# Shaping a nanobody to a GNAT acetyltransferase surface

A lone arginine stood out on the chosen surface of a GNAT acetyltransferase domain-containing protein from Actinoplanes. It was the only charged side chain in a largely nonpolar site, formed by a helix, a short stretch of strand and the C-terminal tail. The binder was a nanobody of 116 residues. Nothing was measured at the bench: every structure and outcome described here was computed.

Target sequence: MAGADWTPDLSLEVHVAFQLRIVTDPPADLIRLGAVHEGELVGYVDLHGHEPRRRELGYVIGDSHRWGRGYGGAAARAGLAYGFGVLGLTEIWAEALTGNTASVRILQGLGMTEIDHGAPGPYRRFTISVGS

Starting nanobody sequence: QVQLQESGGGLVQPGGSLRLSCAASGDVSSIDAQGWYRQSPGKQRELVATILFFGLIHHVYSVKGRFTISRENAKNAWYLQMNSLKPEDTGVYYCHALGRTIQMSWGQGTQVTVSS

Here is the predicted structure of the unmutated complex.
Amino acid sequence: MAGADWTPDLSLEVHVAFQLRIVTDPPADLIRLGAVHEGELVGYVDLHGHEPRRRELGYVIGDSHRWGRGYGGAAARAGLAYGFGVLGLTEIWAEALTGNTASVRILQGLGMTEIDHGAPGPYRRFTISVGS
Amino acid sequence: QVQLQESGGGLVQPGGSLRLSCAASGDVSSIDAQGWYRQSPGKQRELVATILFFGLIHHVYSVKGRFTISRENAKNAWYLQMNSLKPEDTGVYYCHALGRTIQMSWGQGTQVTVSS
Repeated sequence: MAGADWTPDLSLEVHVAFQLRIVTDPPADLIRLGAVHEGELVGYVDLHGHEPRRRELGYVIGDSHRWGRGYGGAAARAGLAYGFGVLGLTEIWAEALTGNTASVRILQGLGMTEIDHGAPGPYRRFTISVGS
Repeated sequence: QVQLQESGGGLVQPGGSLRLSCAASGDVSSIDAQGWYRQSPGKQRELVATILFFGLIHHVYSVKGRFTISRENAKNAWYLQMNSLKPEDTGVYYCHALGRTIQMSWGQGTQVTVSS
């Protein structure tokens, strides 16, 4: 599940330098990277799933006073870059709660496309695949 | 769309060195990952090294300690310094860029041959 920490002004890019590192001893189907800004751990980026070329993106920004400063978008972008650029994934997907407009805006701003298929429920699902 | 131009391949003896260069043009503001792949005879194209937009550098195990990827953001260029070359490093080397919209761009490839 994608977290929300950047809501009011997605048109303003906050330049945040993230340094990802792998959290020790994760579950076998989870790749979790710590998002580090200026030497401080600010959150996590997850790539979850057991498929060889397809994983679910998740991210969390842990300190609420950092919300709304672009950290969520930067973390999500970093997750896509790592998944496609290091892990060789060909598809990454994500879910956001239906009313979570901040997360939806982040996912759309990354170029992810909403999938209008169907499991009913409180989530909207988005995907992005390697283009030619 | 990003266009990539490579240089620096050639023939070298085992233990020698080469430096590959990649110059990017076009919509370079949208590059999220950049790096190098290679294709050895009879094998599929494989990752060699990559740099992500936030500075993370990854080298595959077989080249770690011998190859070093670097970049010059002001020139939209990145490089692969290849030291201690082995015959197993022979192949066509491609520079690569991953766009923010997850579009892959490739160079034309440059031959590296390590032979006595």

Residues were numbered sequentially along each chain, without an antibody numbering scheme. In the starting model, the arginine, target R77, formed a salt bridge with D32 in the nanobody's CDR1 and also lay near R100 in CDR3. The nanobody's CDR2 covered the helix from target R77 to V86, while CDR3 reached target F84, I128, V130 and G131.

All substitutions were made in the nanobody. Each variant was built from, and compared with, the best design up to that point, called the template.

## CDR1 and CDR2 against the helix

The first variant, D32F+L52K, scored far below the template. D32 had paired with target R77, and L52 had rested on target A81, Y82 and V86, but the variant could not be placed on the target with confidence. Phenylalanine cannot form a salt bridge, and lysine would bring a charge onto a nonpolar surface. Either change could have been harmful, and this variant did not separate them.

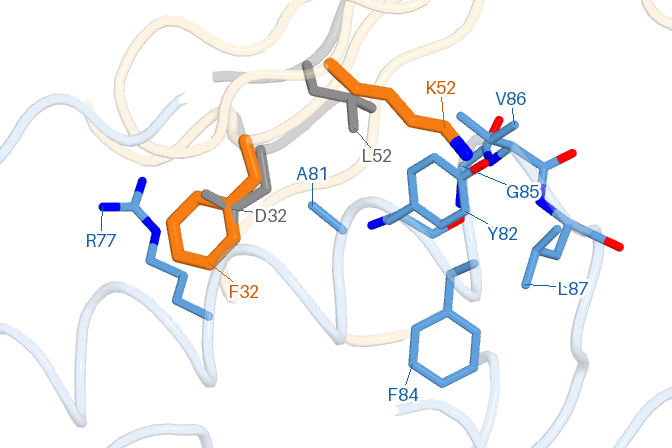
D32F+L52K laid onto the template's pose near target R77, A81, Y82 and V86, with old side chains in gray, new ones in orange and target residues in blue. Only one of the repeated predictions is pictured each time, with dashes for its possible hydrogen bonds; the text follows the consensus of the predictions, so the two can differ.

L52M, made alone, also scored below the template, though less severely. Methionine kept the contacts with target A81 and V86 and reached G85, but lost Y82. Both side chains are hydrophobic, so the difference probably lay in shape: the branched end of leucine seemed to fit this part of the helix better than a slender, flexible chain.

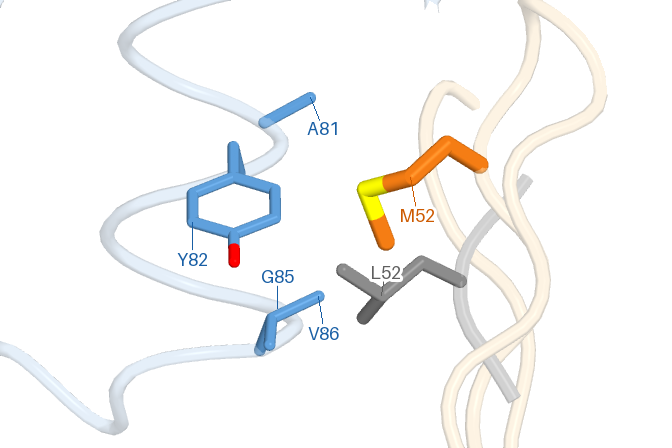
L52M beside target A81, Y82, G85 and V86.

With F53Y, the design scored above the template. Tyrosine retained the packing of phenylalanine against target R77, A78 and A81 and added a hydrogen bond to the backbone of A78. The gain plausibly came from that bond, since the hydroxyl group supplied a polar contact without sacrificing the ring. This variant became the template.

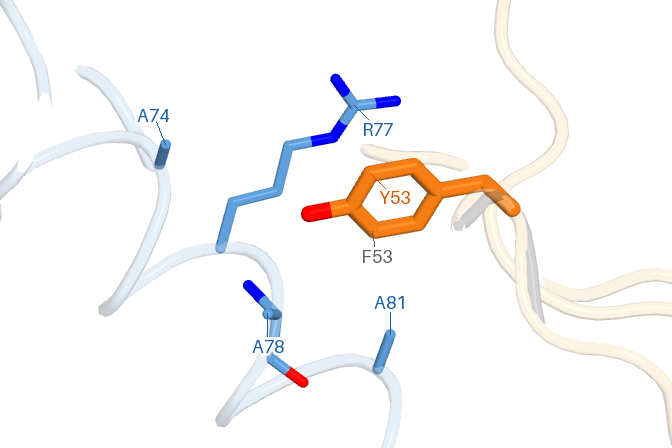
F53Y with target A74, R77, A78 and A81, the old binder laid onto the new pose.

## The rim and center of the contact patch

R100F scored about level with the template and was not kept. R100 had lain against target R77 despite their like charges, and phenylalanine packed on the same residue in a shifted pose. Removing a possible repulsion thus brought no clear benefit, which suggested that the two arginines had been tolerable neighbors.

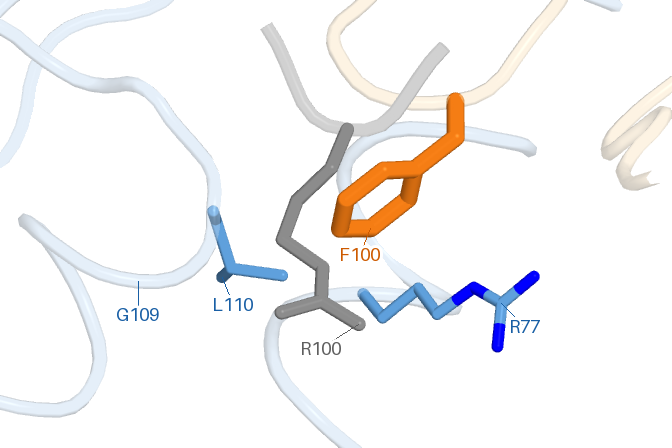
R100F near target R77, G109 and L110.

The H58V variant scored far below the template. Histidine had leaned on target V86, whereas valine touched target V16 instead, and the nanobody changed position. Valine is the more hydrophobic residue, but it is short and branches close to the backbone. It may have lacked the reach that let a flat ring cover V86.

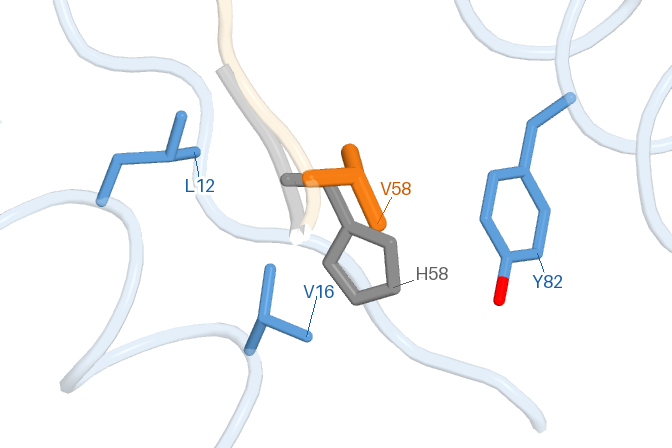
H58V with target L12, V16 and Y82, the old binder laid onto the new pose.

M104Q likewise left the design scoring far below the template. Methionine had packed against target V130 in the C-terminal tail, and with glutamine no reliable pose emerged. The two side chains are similar in length, so polarity was the likelier cause. An amide needs hydrogen-bonding partners, and a valine side chain offers none.

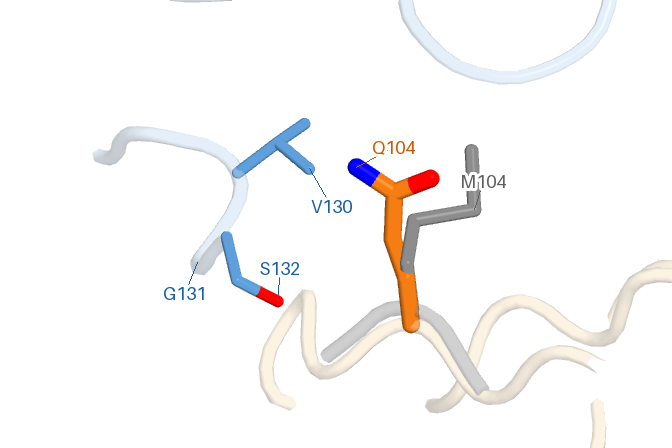
M104Q laid onto the template's pose beside target V130, G131 and S132.

When L52A was introduced, the variant scored far below the template. Leucine had spanned target A81, Y82 and V86, but the alanine variant had no well-defined place on the target. A methyl group would leave most of that space empty. Together with L52M, this suggested that the position needed both hydrophobic volume and a suitable shape.

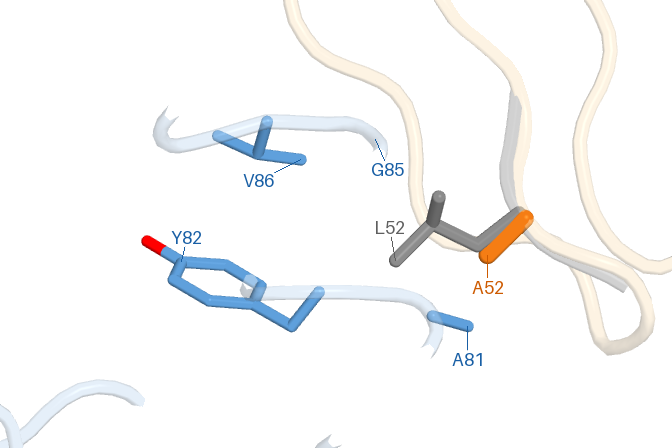
L52A laid onto the template's pose with target A81, Y82, G85 and V86.

F54D, too, scored far below the template. The phenylalanine ring had covered target L20 and A78, and its replacement left the binding mode uncertain. Aspartate would remove that nonpolar cover and set a carboxylate against side chains unable to compensate it for lost water, a likely reason for the decline.

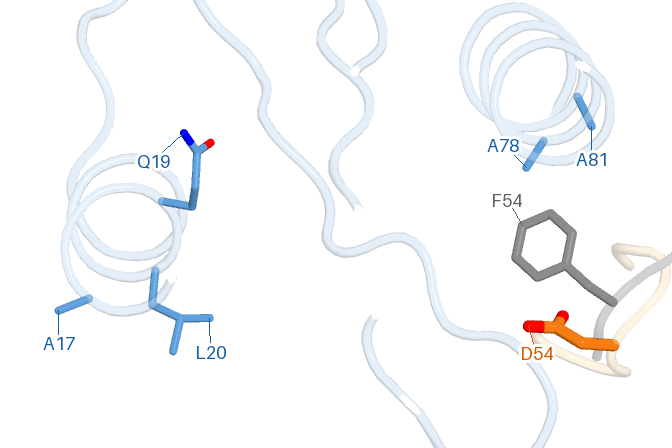
F54D among target A17, Q19, L20, A78 and A81.

## CDR3 and the rings of CDR2

Q103R scored above the template. Glutamine had made no consistent contact with the target, while arginine just grazed target G131 and the pose shifted. So light a touch did not explain the gain by itself, although a longer side chain may have helped CDR3 settle against the tail. Q103R joined F53Y in the template.

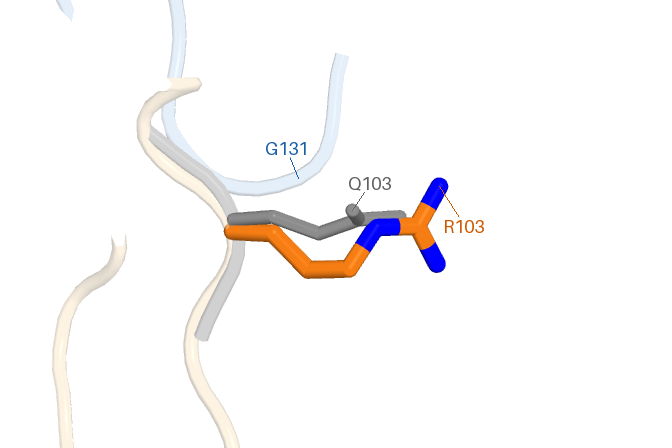
Q103R next to target G131.

Reversing a charge with R100E gave a variant that scored below the template. Glutamate might have been expected to pair with target R77, but it made no lasting contact, and the packing provided by arginine was lost. Both arginine and phenylalanine had lain against R77, so a large side chain with a flat end seemed to matter more here than an opposite charge.

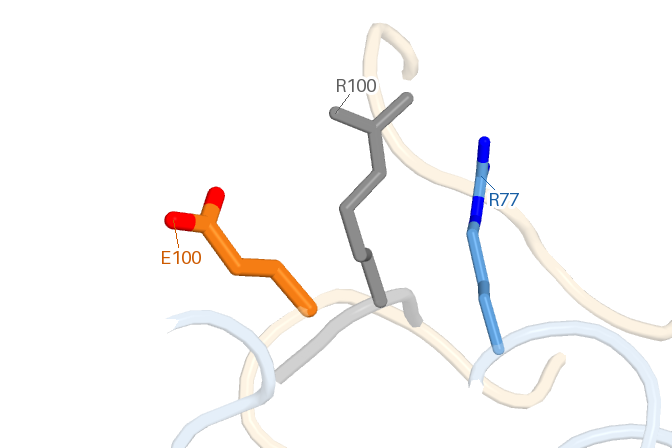
R100E and target R77.

F54H scored far below the template. Phenylalanine had packed against target A78 in the current template, whereas histidine only brushed it and the nanobody moved. Histidine retains an aromatic ring, but a smaller and more polar one. Read alongside F54D, the result pointed to a need for a broad, nonpolar face at this position.

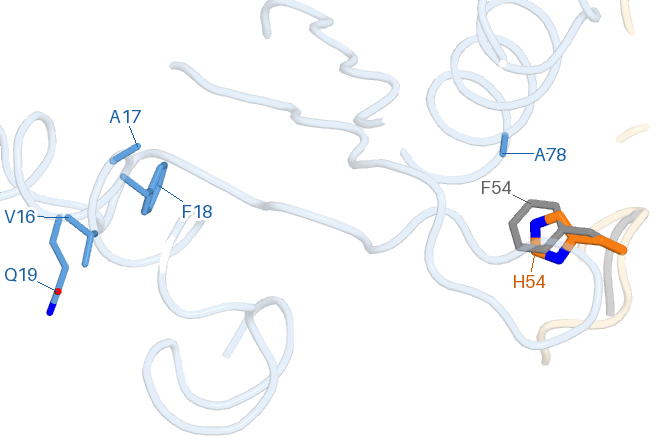
F54H with target V16, A17, F18, Q19 and A78.

For H58Y, the variant scored neither clearly above nor clearly below the template, and histidine was retained. Tyrosine packed on target V86 as histidine had. Two different rings therefore served where valine had not, consistent with a requirement for reach and a flat surface more than for the particular chemistry of histidine.

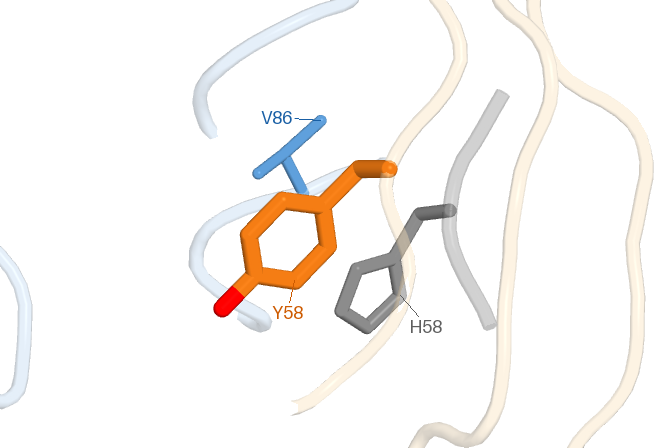
H58Y against target V86.

## Contact residues and their loop neighbors

The pair L52I+G55D scored far below the template. L52 had contacted target A81, Y82 and V86, G55 had had no regular partner on the target, and the variant yielded no dependable pose. Isoleucine branches nearer the backbone than leucine and may have fitted the helix poorly. Replacing glycine could equally have strained the CDR2 turn, so the loss could not be assigned to either substitution.

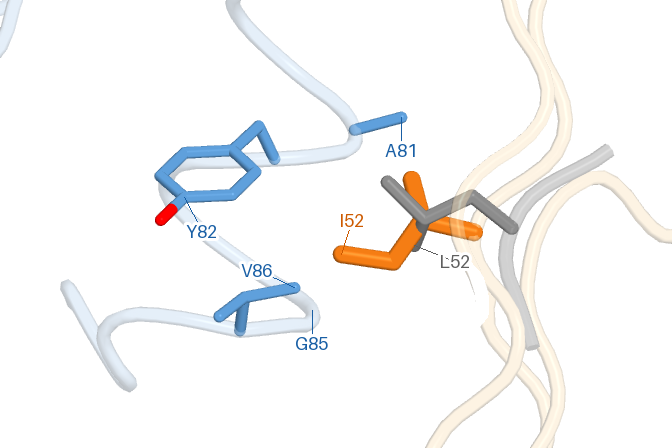
L52I laid onto the template's pose near target A81, Y82, G85 and V86.

D32R+L56V also scored far below the template. D32 had formed the salt bridge with target R77, and L56 had rested on target Y82. The variant's position on the target was unresolved. Arginine would place one positive charge opposite another, while the shorter valine might fall short of the tyrosine ring, and this comparison could not distinguish the two effects.

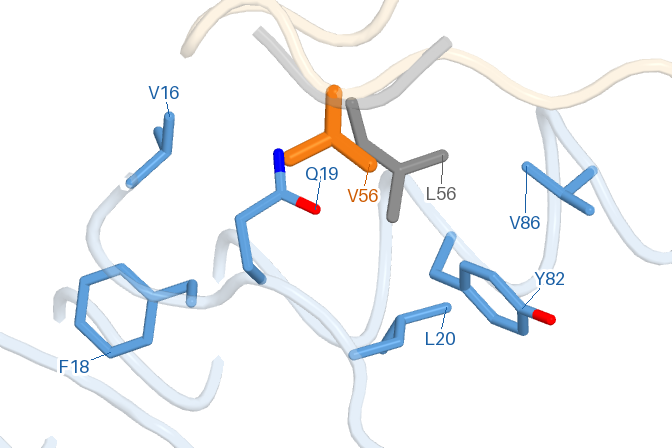
L56V laid onto the template's pose among target V16, F18, L20, Y82 and V86.

Combining I57T+G99L produced a variant that scored above the template. Neither position touched the target steadily before or after, so the contacts offered no explanation. Threonine may have suited an exposed position in CDR2, or leucine may have restricted the flexibility of CDR3, but neither was tested alone. Both substitutions were carried into the template.

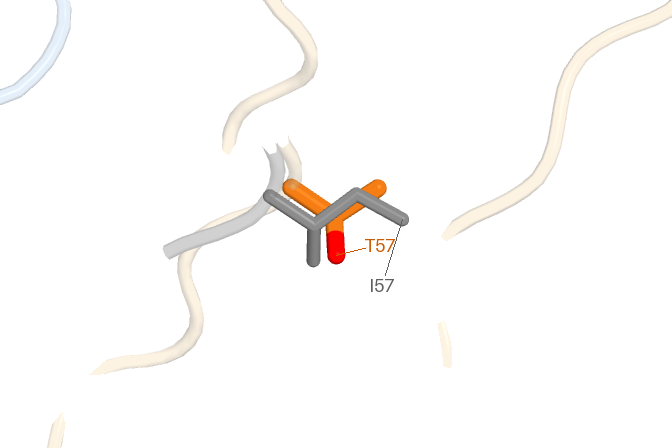
I57T, with no target residue close enough to be drawn.

The variant Y53L+I102L scored far below the template. Y53 had packed on target R77, A78 and A81 and hydrogen-bonded to the A78 backbone. I102 had nestled among target L80, F84, I128 and V130, with a backbone-to-backbone hydrogen bond to G131. After the change, no convincing complex was predicted. Leucine at 53 lacked both ring and hydroxyl, and leucine at 102 moved a branch point in a closely packed spot. Their separate costs remained unknown.

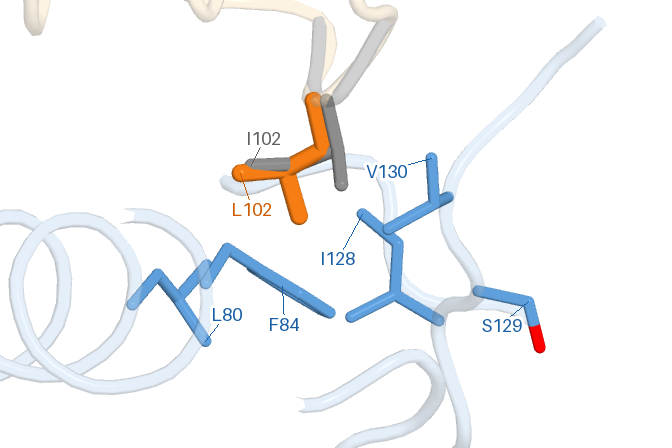
I102L laid onto the template's pose with target L80, F84, I128, S129 and V130.

On its own, D32R scored far below the template. The aspartate's salt bridge with target R77 was no longer possible, and the nanobody had no confidently predicted position. Exchanging attraction for repulsion, with added bulk, was the likely cause. D32R could therefore have accounted for the earlier D32R+L56V result, leaving the effect of L56V open.

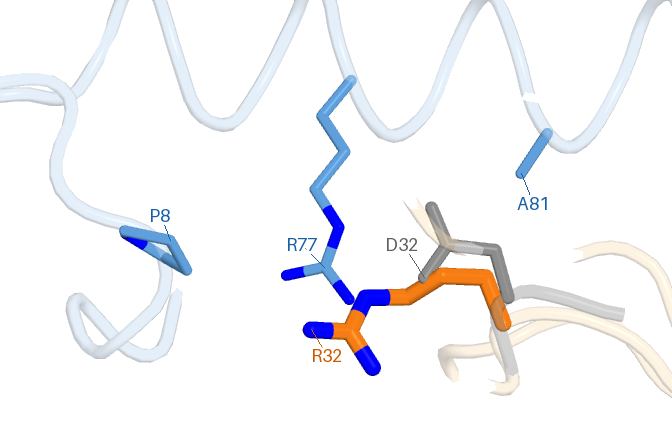
D32R laid onto the template's pose near target P8, R77 and A81.

## The assembled interface

The best design carried F53Y+I57T+G99L+Q103R. It scored far above the starting nanobody, and its interface was predicted with confidence, with R103 now packed against target G131. Whether it binds in solution remained untested.

Final nanobody sequence: QVQLQESGGGLVQPGGSLRLSCAASGDVSSIDAQGWYRQSPGKQRELVATILYFGLTHHVYSVKGRFTISRENAKNAWYLQMNSLKPEDTGVYYCHALLRTIRMSWGQGTQVTVSS

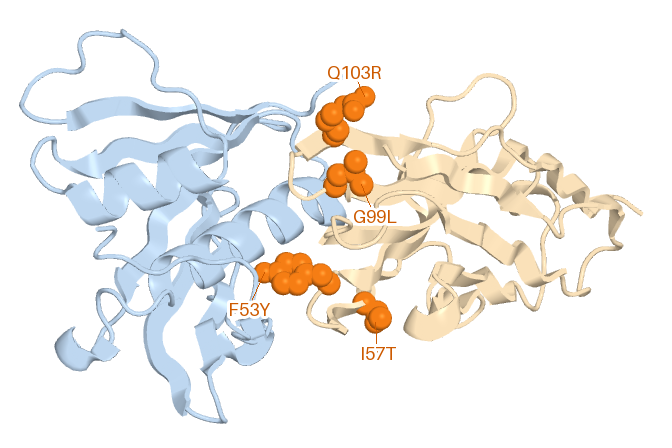
The final complex, with the target in pale blue, the nanobody in pale orange and the side chains that differ from the start as orange spheres.

## What the target asks of a binder

At target R77, the predictions favored aspartate at nanobody position 32, where it formed a salt bridge. That preference did not extend to position 100, where arginine or phenylalanine served better than glutamate.

Along the helix, the predictions favored closely fitted nonpolar surfaces. Leucine was preferred at nanobody position 52 against target A81, Y82 and V86, tyrosine at 53 for packing and a backbone hydrogen bond at target A78, and phenylalanine at 54. Position 58 accepted histidine or tyrosine over target V86. The nanobody's T50 and L56 completed this face, although neither was varied alone.

Toward the target's strand and tail, the favored design used nanobody L98 against target F84, and I102 in the hydrophobic cluster with its backbone bonded to target G131. The predictions preferred methionine to glutamine at 104 and arginine to glutamine at 103, and supported T57 and L99 as a pair without direct contacts.

The changes to avoid, by these predictions, were a positive charge at 32, a smaller or unbranched side chain at 52, a short one at 58, and polar replacements at 54 or 104. The modelled gains came from keeping the salt bridge and hydrophobic contacts in place while adding a hydrogen bond and adjusting the residues beside them.